Scientist: The target is UPF0291 protein Teth39_0326 from Thermoanaerobacter pseudethanolicus: MITREMIDRINFLYHKSQTEGLTEEEKEEQKRLRQEYVKEIKERVRRELESIKYANNSCEHCGHDHHHHHHHHRH

The starting antibody Fv, numbered sequentially along each chain, is: VH: EVTLKESGPALVKPTQTLTLTCTFSGFSLSTDDMGVGWIRQPPGKALEWLANIDYDDKKSYNPSLKNRLTISKDTSKNQVVLTMTNMDPVDTATYYCARFLDLIILVWGQGTMVTVSS VL: DIQMTQSPSSLSASVGDRVTITCLASEDVQNKLAWYQQKPGKAPKLLIYAADLLFSGVPSRFSGSGSGTDYTLTISSLQPEDFATYYCQQGVGGPITFGGGTKVEIK

Predicted complex (target, then binder):
Amino acid sequence: MITREMIDRINFLYHKSQTEGLTEEEKEEQKRLRQEYVKEIKERVRRELESIKYANNSCEHCGHDHHHHHHHHRH
Amino acid sequence: EVTLKESGPALVKPTQTLTLTCTFSGFSLSTDDMGVGWIRQPPGKALEWLANIDYDDKKSYNPSLKNRLTISKDTSKNQVVLTMTNMDPVDTATYYCARFLDLIILVWGQGTMVTVSS
Amino acid sequence: DIQMTQSPSSLSASVGDRVTITCLASEDVQNKLAWYQQKPGKAPKLLIYAADLLFSGVPSRFSGSGSGTDYTLTISSLQPEDFATYYCQQGVGGPITFGGGTKVEIK
């Protein structure tokens, strides 16, 4: 899950890295959080796409009367 | 399906306050870890981020405009409202609302053109 | 604030050409970079997020690469429908900022 806490910690480590630098423990935390963030972003984008697919399929309430490009019927 | 639609005046006089409403559907801002925000684009120019409001009511503003902007939400109406004070002709732009995942803009509204002139 | 410098500002290319657009950030944006396509009179659309992840439904001829401060959008074989303006955008915290855009024209 992408949480406020995760985002805030990622942002904090980013800004600290640009000013004070990070400890080795903090560098490892940053790497882990970035990997987790990328994983969660990919999953959320995938779910958003699945929602779009269902919206297209719910145009199928009317879409059985819609033909594909090879169909003779026009919308 | 996720949709967002901007509404508000097409013409605003200098010094007036602009109020834009984003009405969205296909998601709820009260139970999602996403946000809604506003971006503008002057004719023929680049995109400029204005403000975001997240599901937990955290607000973020473009620092160069912060004193002129207010963002709020009404989750029961699926609406986000942007107010921008002291409008000037340089603020003439297309204004977009958009669905954000963190700082990634997943879905854009169609935009509304706002002209600021006497 | 993180400044995003995009180059070139415009280019002309033929159908089938390989096109590259670069985005230079004033600070390390740690792959939290997105690319958008905007056709005239339309809202932008997401192409690439997290520097190199293709948004679903986007043709595979689009790709993103780079790290740190230097990022690139590549169109491997330009198509007529790719006539548009392209924007990079950083999302590393602080204010969101966009590149100035690259207008791609088809010869």

Colleague: All structures and binding effects here are computed estimates, untested by experiment.

Scientist: The first trial pairs VH I104N in CDR-H3 with VL V92T in CDR-L3. What happens?

Colleague: The variant performs about like the start in silico. Both mutations make a hydrophobic side chain polar, but neither antibody is placed reliably on the target, so contacts cannot be compared. The start remains the working design.

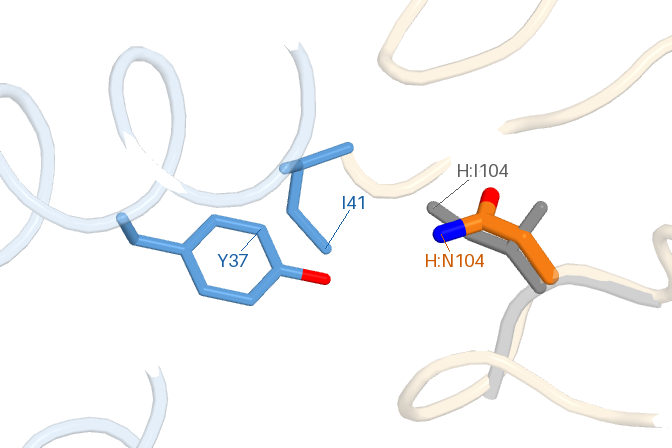
VH I104N near target Y37 and I41, with the old side chain gray, the new one orange and target residues blue. In every panel, a dashed line is a polar contact in that particular model; the description keeps to bonds found in a majority of the models.

Scientist: What about VL Q30L, in CDR-L1?

Colleague: The modelled interaction is essentially unchanged. Leucine replaces an amide with hydrocarbon, but the binding arrangement stays uncertain, and glutamine is retained.

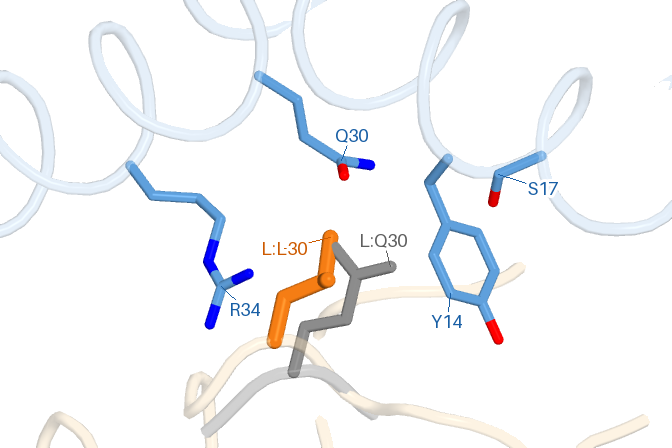
VL Q30L with target Y14, S17, Q30 and R34.

Scientist: And VL K32R, in the same loop?

Colleague: It outperforms the start in silico and becomes the working design. With lysine there is no dependable placement, whereas arginine hydrogen-bonds to target N11 and rests against target Y37. Both are positive, so the benefit probably comes from arginine's flat guanidinium group, with its extra donors and broader surface.

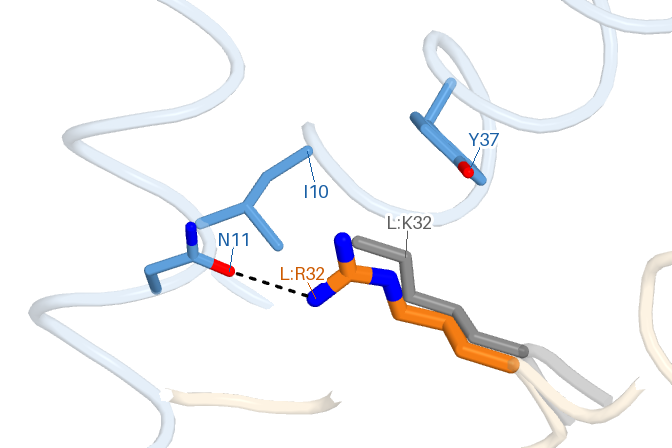
VL K32R with target I10, N11 and Y37.

Scientist: How does VH D32Q in CDR-H1 fare together with VL L53E in CDR-L2?

Colleague: It is about level with the working design in silico, so neither mutation is kept. VH 32 trades its salt bridge with target R44 for contact with target M1 and a hydrogen bond to the target I2 backbone. VL E53 stays against target K42 and adds salt bridges to target K42 and R46, while VL R32 loses its bond to target N11. These gains and losses may cancel.

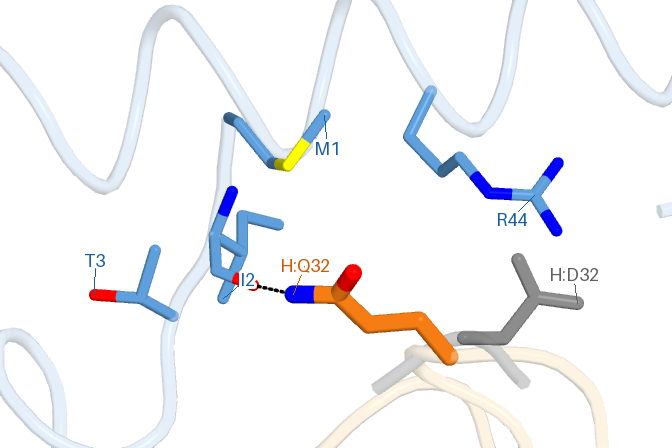
VH D32Q with target M1, I2, T3 and R44.

Scientist: What does the framework mutation VL Y49M do?

Colleague: The modelled interaction gets weaker. Tyrosine lies against target I41 and V45, and with methionine the complex is no longer predicted reliably. A rigid ring may cover that hydrophobic stretch of helix better than a flexible chain. Tyrosine stays.

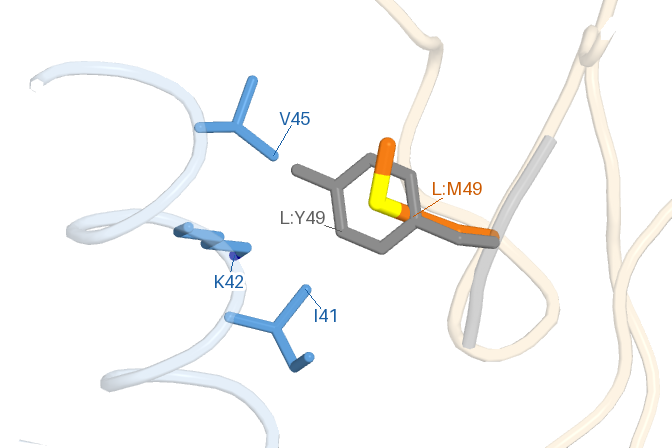
VL Y49M with target I41, K42 and V45.

Scientist: And VH K58R, in CDR-H2?

Colleague: The modelled interaction gets stronger, so this joins VL K32R in the working design. Either side chain forms a salt bridge with target D8 and touches target R4, despite the like charge. Elsewhere, VH L106 gains contact with target E48 and VH D102 leaves target I7. Arginine might pair with the carboxylate more favorably, but the contacts do not clearly explain the gain.

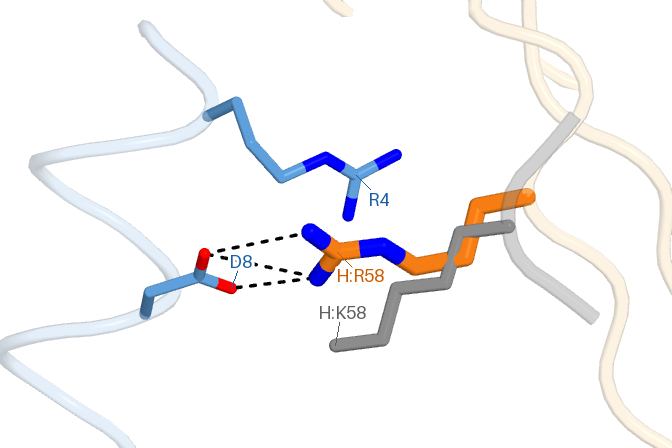
VH K58R with target R4 and D8.

Scientist: How does VL Q30L behave in this background?

Colleague: It underperforms by a wide margin in silico and is dropped. Leucine still touches target Y14 and R34 but loses glutamine's hydrogen bond to R34, a plausible cost, although other contacts shift too. Its earlier neutrality may reflect a starting design with no settled interface to disrupt.

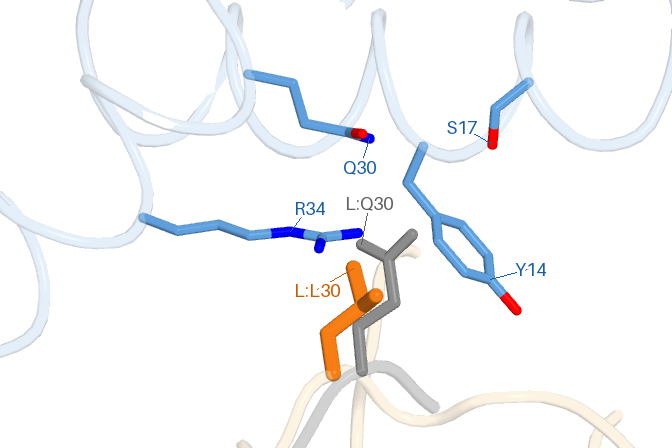
VL Q30L with target Y14, S17, Q30 and R34.

Scientist: What comes of combining VH M34V in CDR-H1 and VH L106F in CDR-H3?

Colleague: The pair underperforms in silico, leaving the working design as it is. Methionine lies against target R44, which the shorter valine only grazes. At VH 106, phenylalanine contacts target V45, whereas leucine meets target E48. Lost reach or added bulk could be responsible, and this trial cannot separate them.

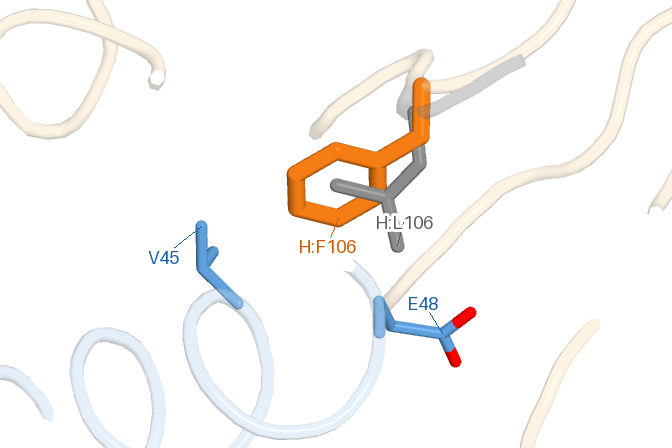
VH L106F with target V45 and E48.

Scientist: What about VL L53N?

Colleague: The modelled interaction holds about steady, and leucine is retained. Asparagine preserves the contact with target K42 and adds a hydrogen bond to it, but packing is lost elsewhere, including VL Y49 against target V45. An added polar contact need not improve the whole interface.

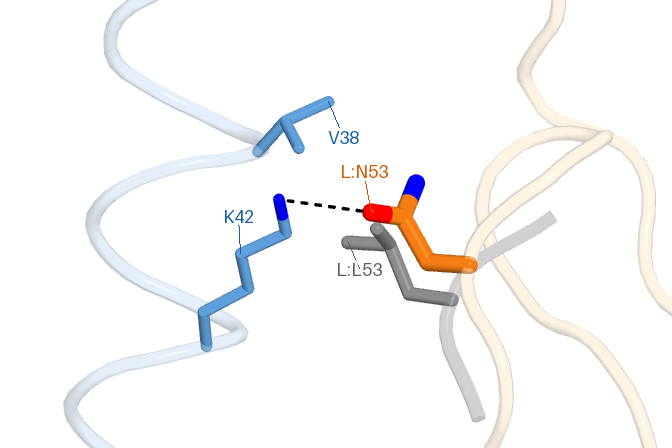
VL L53N with target V38 and K42.

Scientist: And VH D54H, in CDR-H2?

Colleague: This weakens the modelled interaction, so aspartate stays. Its salt bridge to target R4 disappears, and histidine finds no consistent partner. The bridges from VH D56 to target R4 and from VH R58 to target D8 also go, suggesting that the small acidic side chain supports a wider charge network.

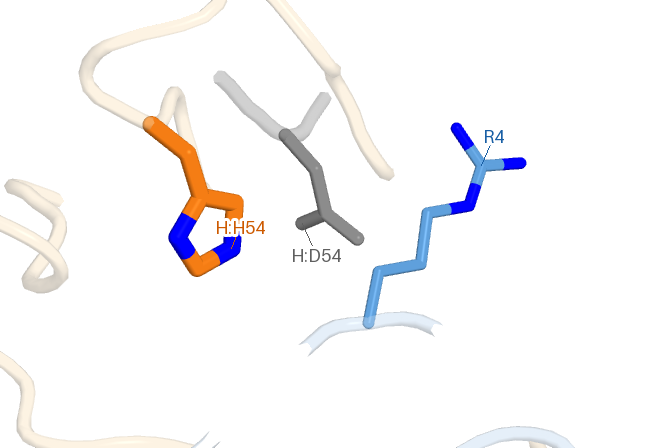
VH D54H with target R4.

Scientist: What is the effect of VL S56M, in CDR-L2?

Colleague: There is little difference in silico, and serine is kept. Both residues touch target L49, so the longer, more hydrophobic side chain apparently adds little. New contacts between VH E1 and the target's histidine-rich tail bring no evident advantage either.

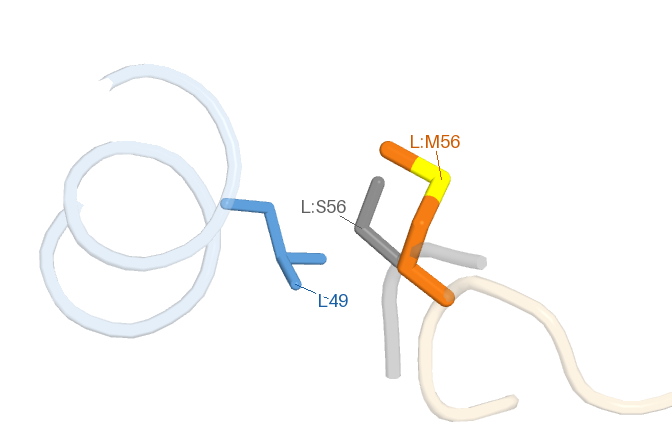
VL S56M with target L49.

Scientist: How about VL V92I?

Colleague: Isoleucine underperforms valine in silico and is not adopted. Both sit against target Y14, so the local contact does not explain the result. However, VH M34, L101 and L106 lose their respective contacts with target R44, I2 and E48. Perhaps the extra carbon nudges the antibody out of position.

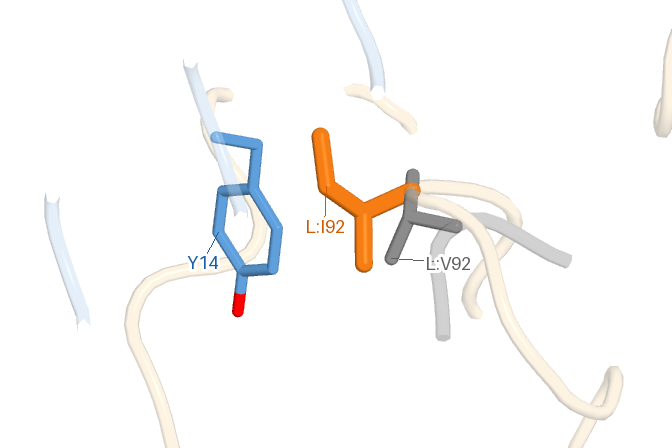
VL V92I with target Y14.

Scientist: What happens with VH D33Y, in CDR-H1, plus VL L53Y?

Colleague: The modelled interaction gets much weaker, and both are set aside. VH 33 gives up its salt bridge with target R44, and tyrosine instead meets target I2 and T3 and hydrogen-bonds to the target R4 backbone. VL Y53 keeps contact with target K42 and adds a hydrogen bond. Meanwhile, VH D32 comes close to the similarly charged target E48. Repulsion or the bulk of the rings may contribute, but neither mutation can be blamed alone.

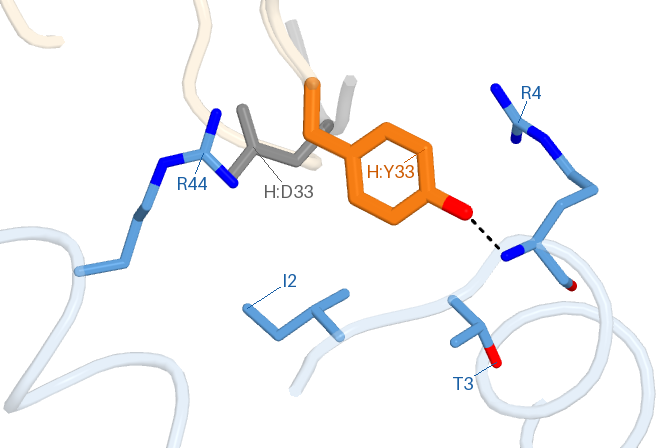
VH D33Y with target I2, T3, R4 and R44.

Scientist: And VH D54N together with VL R32K?

Colleague: That variant greatly underperforms in silico and is discarded. VH D54 bridges to target R4 and VL R32 bonds to target N11, and after their replacement no reliable arrangement emerges. This agrees with the earlier trials at both positions, though each mutation's share is unknown.

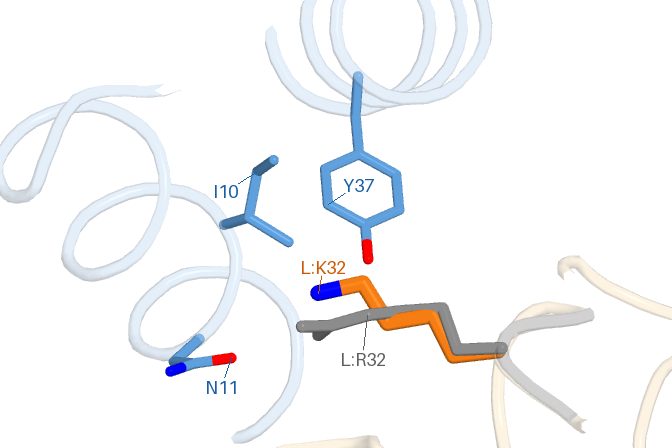
VL R32K with target I10, N11 and Y37.

Scientist: What about VH D33L with VL F55L, in CDR-L2?

Colleague: Together they outperform the working design in silico, and both are carried forward. VH L33 exchanges the salt bridge to target R44 for packing against target I2, T3 and R4. VL L55 touches target L49, whereas phenylalanine touches target V45, which VH L101 now contacts. VH R99 also ceases to sit near the like charge of target R44, but that happens in the tyrosine pair too. Better hydrophobic fit may therefore be the explanation, with neither leucine tested alone.

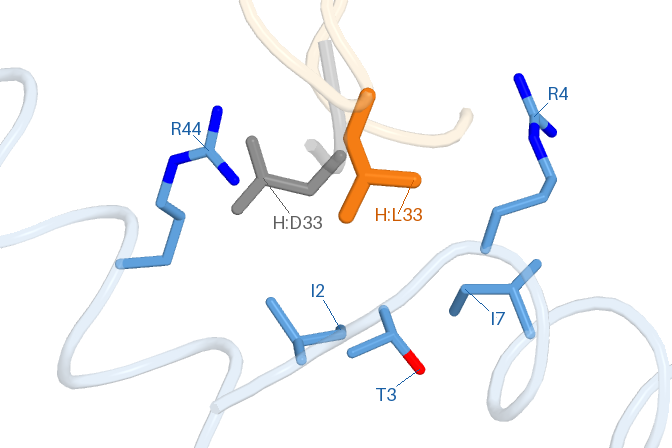
VH D33L with target I2, T3, R4, I7 and R44.

Scientist: Which design is best overall?

Colleague: The one carrying VH D33L and K58R with VL K32R and F55L: VH: EVTLKESGPALVKPTQTLTLTCTFSGFSLSTDLMGVGWIRQPPGKALEWLANIDYDDRKSYNPSLKNRLTISKDTSKNQVVLTMTNMDPVDTATYYCARFLDLIILVWGQGTMVTVSS VL: DIQMTQSPSSLSASVGDRVTITCLASEDVQNRLAWYQQKPGKAPKLLIYAADLLLSGVPSRFSGSGSGTDYTLTISSLQPEDFATYYCQQGVGGPITFGGGTKVEIK

It far outperforms the start in silico, with moderate confidence in its predicted interface.

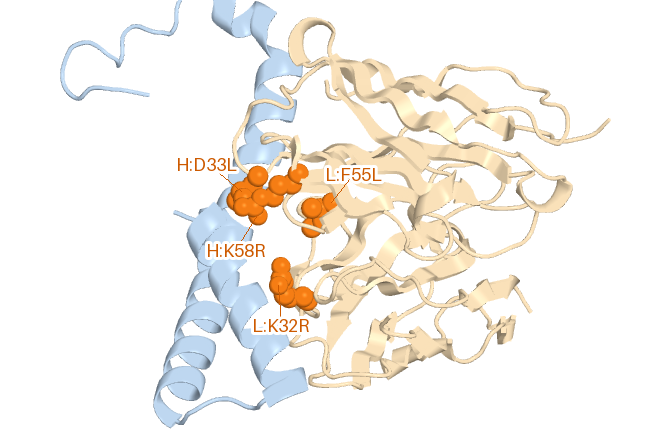
The final complex, with the target pale blue, the binder pale orange and side chains that differ from the start as orange spheres.

Scientist: So what does this target want from a binder?

Colleague: The predictions favor specific polar partners alongside hydrophobic packing. In VL, that means arginine at 32 for target N11, glutamine at 30 for target R34, and compact valine at 92 against target Y14. In VH, it means aspartates at 54 and 56 facing target R4, and arginine at 58 reaching target D8.

Along the target helix bearing I41, V45 and L49, the favored design places aromatic VL Y49 and aliphatic VH L101, I104 and L106. Leucines at VL 55, on that helix, and VH 33, at the target's N-terminus, are favored as a pair. VL 53 and 56 tolerate some variation without predicted gain.

The predictions argue against lysine at VL 32 or VH 58, leucine at VL 30, methionine at VL 49, isoleucine at VL 92, and removing the negative charge at VH 54. They also disfavor VH M34V with L106F, and tyrosines placed together at VH 33 and VL 53.